# Designing an antibody against a thioredoxin domain-containing protein

The target is a thioredoxin domain-containing protein from Bacteroidales. The site spans strands, loops and helices, mixing charged and hydrophobic side chains. The binder is an antibody Fv.

Target sequence: MKKVIFVLLFAAISGMTFAQKAETLVKTGMTVPDFEVKMFDGQTIQMKDLRGKVVLLNFWATWCPDCIRELARVQTDIIDRFQGKNFVFLPISRQDSYEKIKAFREKRGHTFPMGMDPDRKIYAQFATAIIPRNFIIDRDGKILYAGEGDDETSFQKLILEIEKALKTPASLKSE

Starting design: VH: QVQLVQSGAEVKKPGASVKVSCKAFGYIFTAHSIHWVRQAPGQGLEWVGWISPALDIANYAQKFQGRVTMTRDTSISTAYMELSRLRSDDTAVYYCARHDINYLAFDIWGQGTMVTVSS VL: DIQMTQSPSSVSASVGDRVTIACRASESSEYGPNWYQQRPGKAPQLLIYAANKLASGVPSRFSGSGSGTDFTLTINSLQPEDFATYYCQQQYGNPFTFGGGTKLEIK

Numbering is sequential along each chain. All structures here are predicted, and every verdict on binding is computed from their interfaces rather than measured. Each trial mutates the working design, the best so far, and is compared with it. Mutations carry forward only where stated.

## CDR-L1 and the heavy-chain loops

Problem 1. What does light-chain E30I do?

Solution. The modelled interaction gets stronger, and the mutation is kept. The glutamate has no steady partner, whereas isoleucine rests against target Y98, whose ring probably suits a nonpolar neighbour. Light-chain Y31 also gains a hydrogen bond to the backbone of target G42.

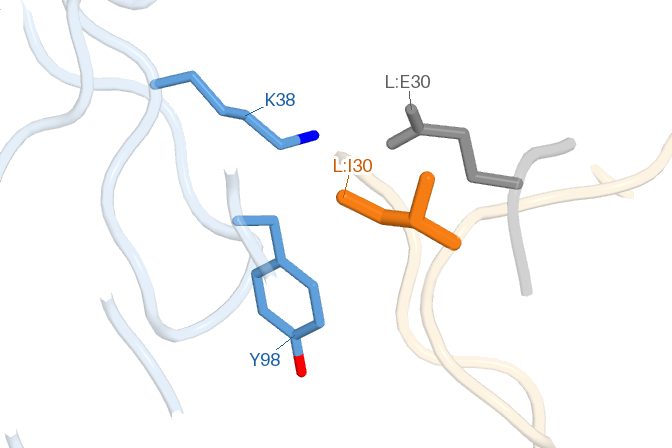
Light-chain E30I, with the old side chain gray, the new one orange, and target K38 and Y98 blue. The close-ups each come from a single predicted structure, whose polar contacts are dashed; the description keeps to bonds found in a majority of the models.

Problem 2. How does heavy-chain A31G+I101Y with light-chain Y31F fare?

Solution. The modelled interaction gets much weaker. Heavy-chain G31 nearly loses target T111, while Y101 keeps the isoleucine's contacts with target D41 and T111. Lacking a hydroxyl, light-chain F31 still meets target Y98 but loses hydrogen bonds to the F40 and G42 backbone.

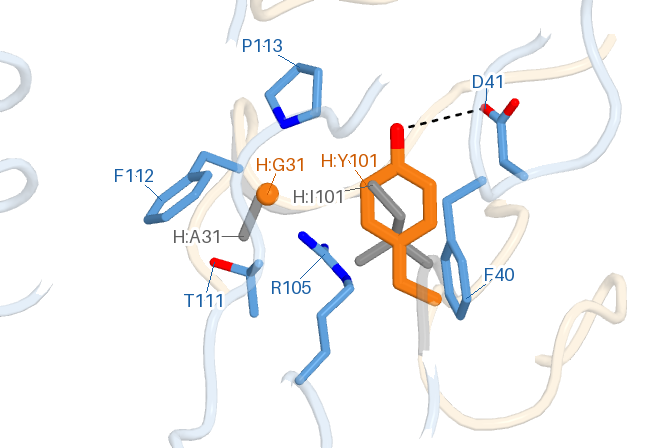
Heavy-chain A31G+I101Y with target F40, D41, T111 and P113.

Problem 3. What about just heavy-chain A31G and light-chain Y31F?

Solution. Again the modelled interaction is much weaker, so the loss does not require heavy-chain I101Y. The same hydrogen bonds vanish and contact with target T111 fades. The missing hydroxyl is a plausible cause, but glycine's lost packing and extra flexibility could also matter.

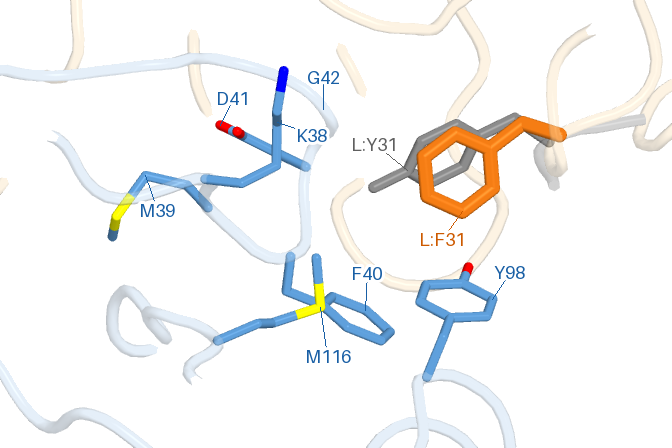
Light-chain Y31F with target F40, G42 and Y98.

## Around target K38, F40 and K102

Problem 4. What follows from heavy-chain W50S with light-chain G93N?

Solution. The modelled interaction is essentially unchanged, and neither mutation is kept. Serine replaces tryptophan's packing against target Q43 with a hydrogen bond. Asparagine bonds to target K38, replacing glycine's backbone bond to G42. With other hydrogen bonds also rearranging, gains and losses may cancel.

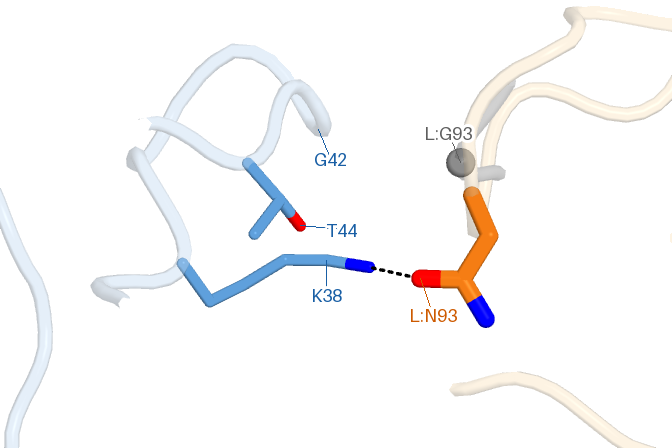
Light-chain G93N with target K38, G42 and T44.

Problem 5. How does heavy-chain L104Q with light-chain G32E compare?

Solution. This pair strengthens the modelled interaction and joins the working design. Where leucine only lies against target F40, D41 and Y98, glutamine hydrogen-bonds to Y98 and the F40 backbone. The glutamate adds a salt bridge to target K102, where glycine has no partner. Either or both may help.

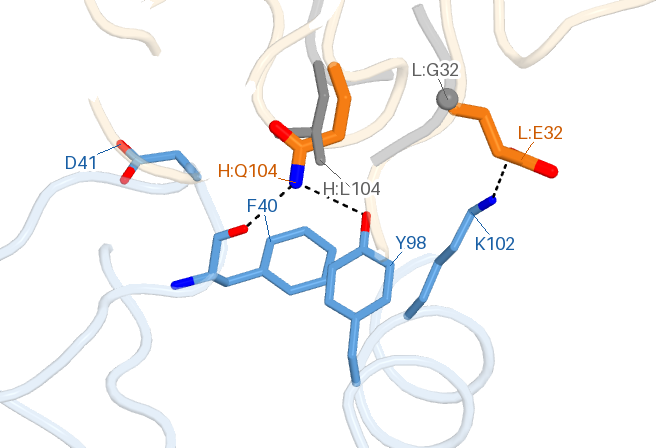
Heavy-chain L104Q and light-chain G32E with target F40, D41, Y98 and K102.

## The heavy-chain loops and their neighbours

Problem 6. What happens with heavy-chain A58H?

Solution. The modelled interaction gets weaker. Neither side chain at this CDR-H2 position steadily touches the target, and heavy-chain L55 gains a contact with target V88. The contacts do not explain the decline.

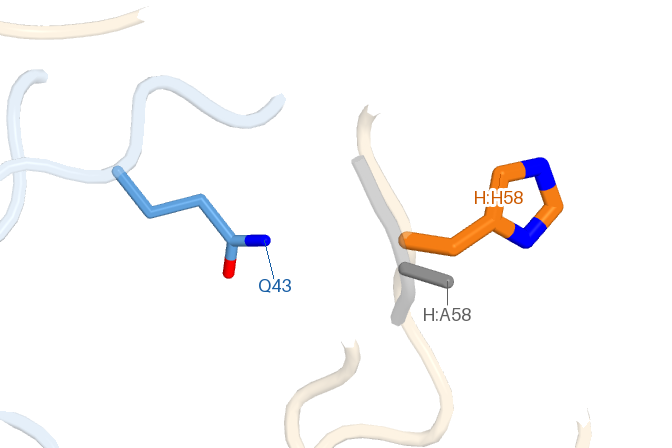
Heavy-chain A58H with target Q43.

Problem 7. What is the effect of heavy-chain Q104R with light-chain E32N?

Solution. A much weaker modelled interaction results. Arginine keeps the bond to the target F40 backbone but touches Y98 without hydrogen-bonding to it. Asparagine loses the salt bridge to target K102. Making the binder more positive near that lysine may be unfavorable, though neither mutation is isolated.

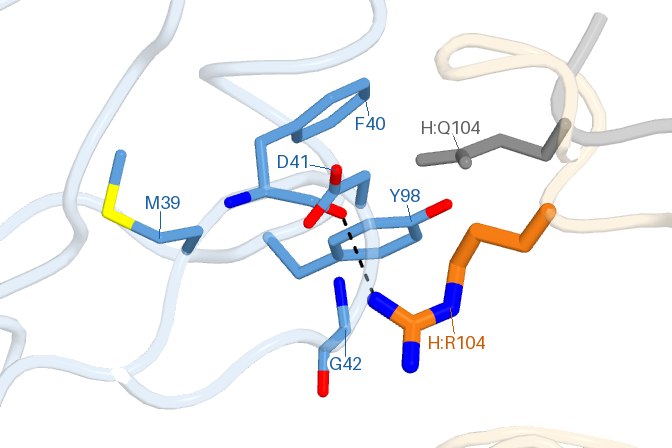
Heavy-chain Q104R with target F40, D41 and Y98.

Problem 8. How does heavy-chain I57V+H99Y+N102D fare?

Solution. The modelled interaction weakens greatly. Valine retains target I45 and L50 but loses D49, and tyrosine meets target D41 as histidine does. Aspartate turns a glancing contact with target R105 into a salt bridge. However, the binder shifts, losing CDR-H3 contacts with target T111 and F40, which may outweigh that bridge.

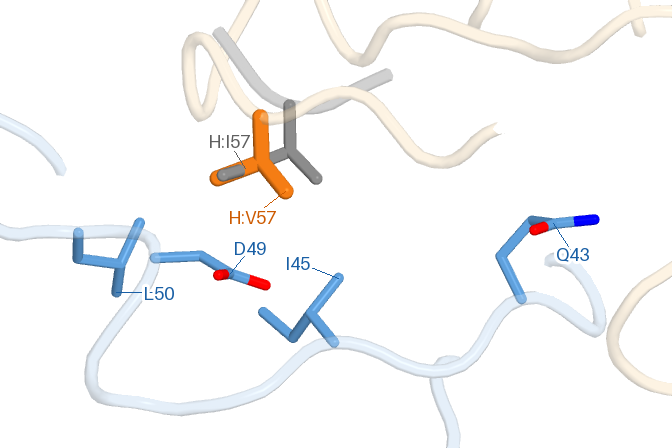
Heavy-chain I57V with target I45, D49 and L50.

Problem 9. What if heavy-chain I57V comes with light-chain Q91N?

Solution. The modelled interaction holds about level, so the working design stands. Valine touches target I45 and D49, loses L50, and bonds through its backbone to Q43. Light-chain position 91 has little contact either way. Valine thus seems tolerable, casting suspicion on its companions in the previous trial.

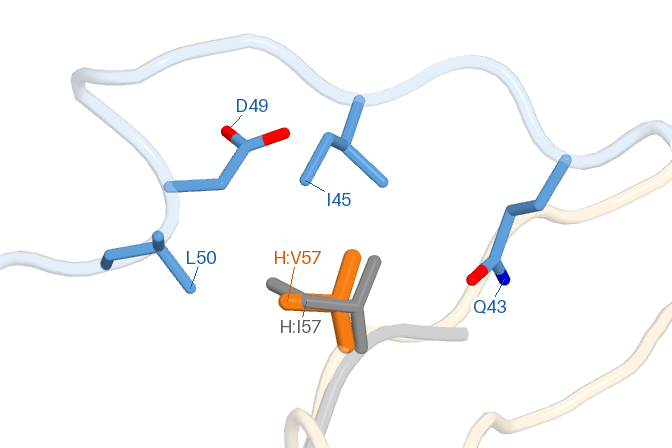
Heavy-chain I57V with target Q43, I45, D49 and L50.

Problem 10. What does heavy-chain A31T do in CDR-H1?

Solution. It makes the modelled interaction weaker. Threonine meets target T111 as alanine does, but heavy-chain I101 loses that residue and heavy-chain Q104 loses its packing against target F40. The branched side chain may nudge CDR-H3 aside.

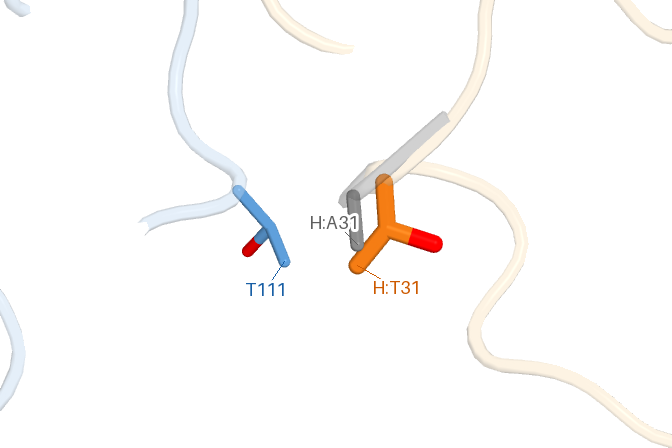
Heavy-chain A31T with target T111.

Problem 11. How does heavy-chain I57K+A58S compare?

Solution. The modelled interaction comes out weaker. Lysine keeps target I45 and gains a salt bridge to D49 and a backbone bond to Q43, but loses L50. Serine only grazes target Q43. A charge may fit this partly hydrophobic patch poorly, although the serine could share responsibility.

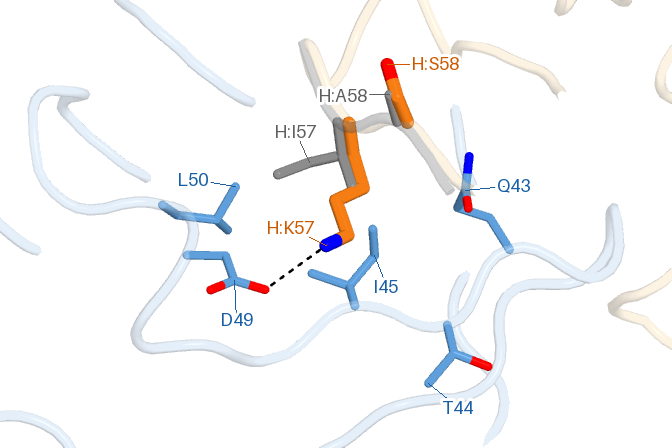
Heavy-chain I57K+A58S with target Q43, I45, D49 and L50.

## The light-chain loops and the CDR-H2 tip

Problem 12. What follows from heavy-chain L55N with light-chain Q91M?

Solution. The modelled interaction gets far weaker. The binder cannot be placed reliably, so its new contacts are unknown. In the working design, the leucine lies against target P113, while the glutamine only brushes target D41 and G42.

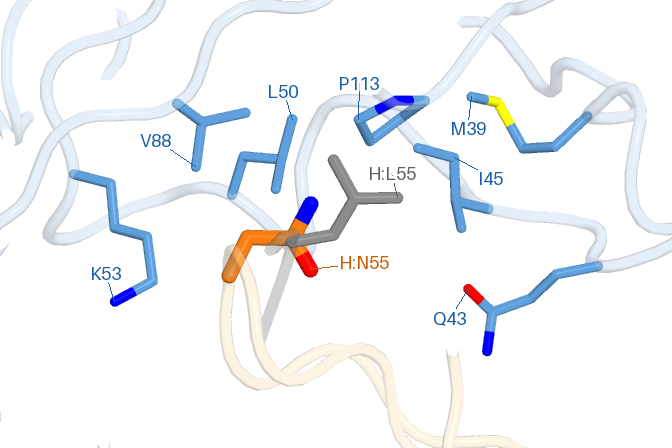
Heavy-chain L55N, overlaid on the earlier design's pose, with target I45, V88 and P113.

Problem 13. What happens with light-chain Q91H+N94Y?

Solution. The result is a much weaker modelled interaction. Histidine stays marginal near target D41, while tyrosine adds packing and a hydrogen bond to target Q43. Elsewhere, heavy-chain I101 and Q104 lose packing against target F40, and light-chain Y31 loses its bond to the target M39 backbone. The larger rings may disturb these neighbours.

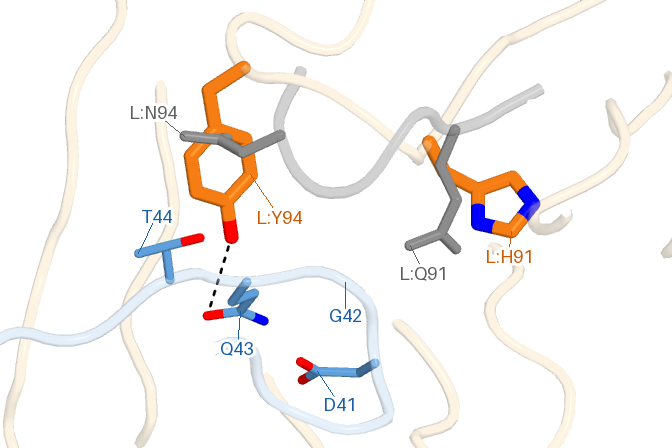
Light-chain Q91H+N94Y with target D41, G42, Q43 and T44.

Problem 14. How does heavy-chain L55N with light-chain Y31H+F96M fare?

Solution. The modelled interaction weakens sharply, and no dependable pose emerges. The original leucine contacts target P113, the tyrosine engages target K38, M39, G42 and Y98, and the phenylalanine hardly reaches target D41. The three effects cannot be separated.

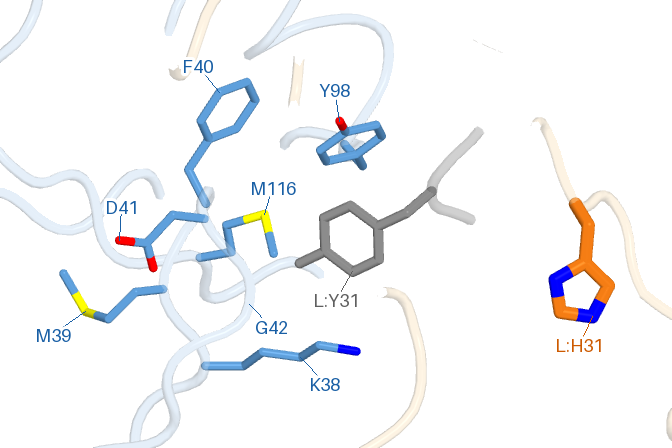
Light-chain Y31H, overlaid on the earlier design's pose, with target K38, M39, G42 and Y98.

Problem 15. What is the effect of light-chain N52D+G93N+P95S?

Solution. The modelled interaction gets stronger, and all three are kept. None makes substantial contact before or after. However, light-chain N94 now touches target Q43 and bonds to the T44 backbone, while heavy-chain S33 bonds to target D41. Replacing glycine and proline may reshape CDR-L3, but no single mutation can be credited.

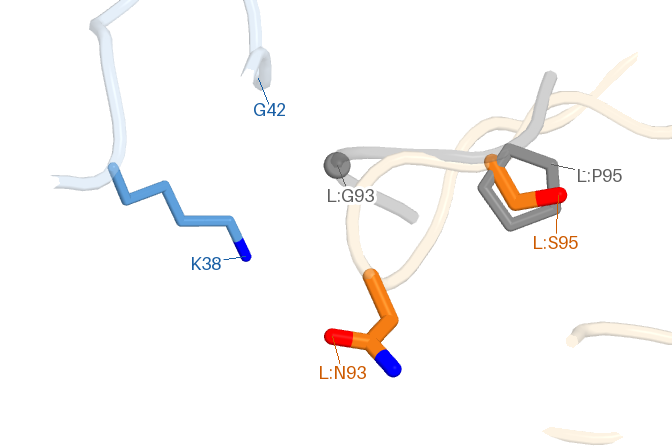
Light-chain G93N+P95S with target K38 and G42.

Problem 16. What does the reversal light-chain I30E do?

Solution. It weakens the modelled interaction. Glutamate forms a salt bridge with target K38 but gives up the packing against Y98, and heavy-chain bonds to target D41 and Y98 disappear. As in the first trial, nonpolar contact appears more useful here.

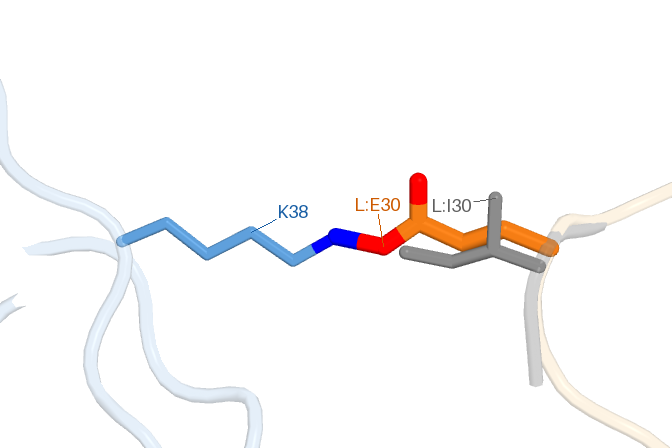
Light-chain I30E with target K38, the old binder overlaid on the new pose.

Problem 17. What does heavy-chain L55N do alone?

Solution. The modelled interaction becomes much weaker. Leucine's contacts with target I45 and P113 give way to a hydrogen bond with Q43 and contact with V88. The binder shifts, and heavy-chain D56 loses its salt bridge to target K53. A polar amide seems ill suited to this hydrophobic patch, which may also explain trials 12 and 14.

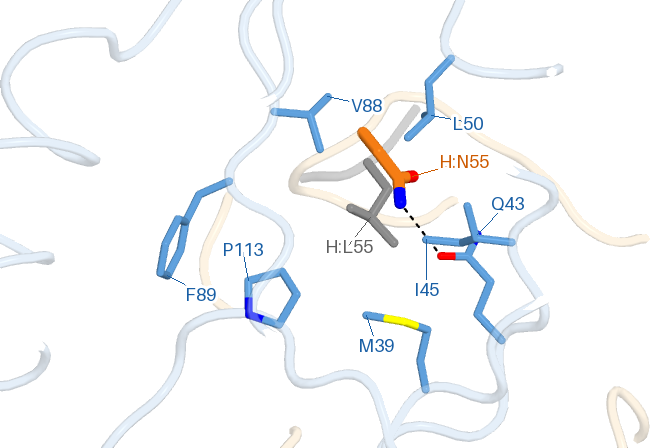
Heavy-chain L55N with target Q43, I45, V88 and P113.

## The whole interface

The best design comes from trial 15 and carries heavy-chain L104Q with light-chain E30I+G32E+N52D+G93N+P95S. Its modelled interaction is much stronger than the starting design's, and its interface is predicted with confidence.

Final design: VH: QVQLVQSGAEVKKPGASVKVSCKAFGYIFTAHSIHWVRQAPGQGLEWVGWISPALDIANYAQKFQGRVTMTRDTSISTAYMELSRLRSDDTAVYYCARHDINYQAFDIWGQGTMVTVSS VL: DIQMTQSPSSVSASVGDRVTIACRASESSIYEPNWYQQRPGKAPQLLIYAADKLASGVPSRFSGSGSGTDFTLTINSLQPEDFATYYCQQQYNNSFTFGGGTKLEIK

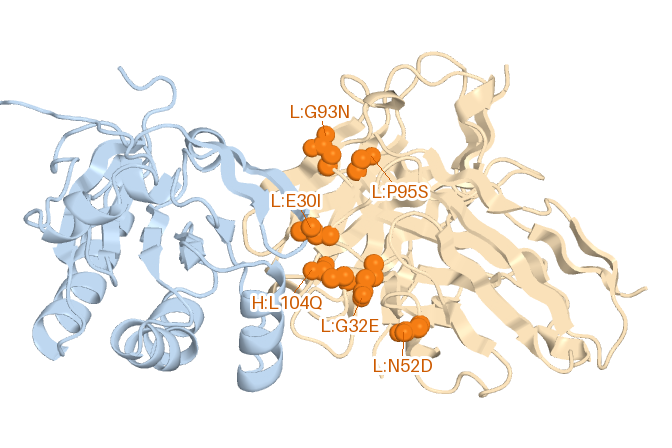
The final complex, with the target pale blue, the binder pale orange and side chains that differ from the start as orange spheres.

The predictions favor hydrophobic side chains at two patches. Heavy-chain L55 and I57 cover target I45, L50 and P113, flanked by the salt bridge from heavy-chain D56 to target K53. Light-chain I30 lies against target Y98. Single mutations support heavy-chain L55 and light-chain I30 most directly.

Along target M39 to T44, the favored design offers hydrogen bonds to the backbone from light-chain Y31, Q91 and N94 and heavy-chain Q104. Acidic light-chain E32 is favored together with heavy-chain Q104, although its bridge to target K102 is not among the final contacts. Beside target T111, alanine is the preferred choice among those tried at heavy-chain position 31.

The predictions argue against asparagine at heavy-chain 55, histidine at heavy-chain 58 and glutamate at light-chain 30. They also disfavor the combinations that replace light-chain Y31 or add rings to CDR-L3. A new salt bridge is no guarantee of a stronger modelled interaction when existing packing is lost along with it.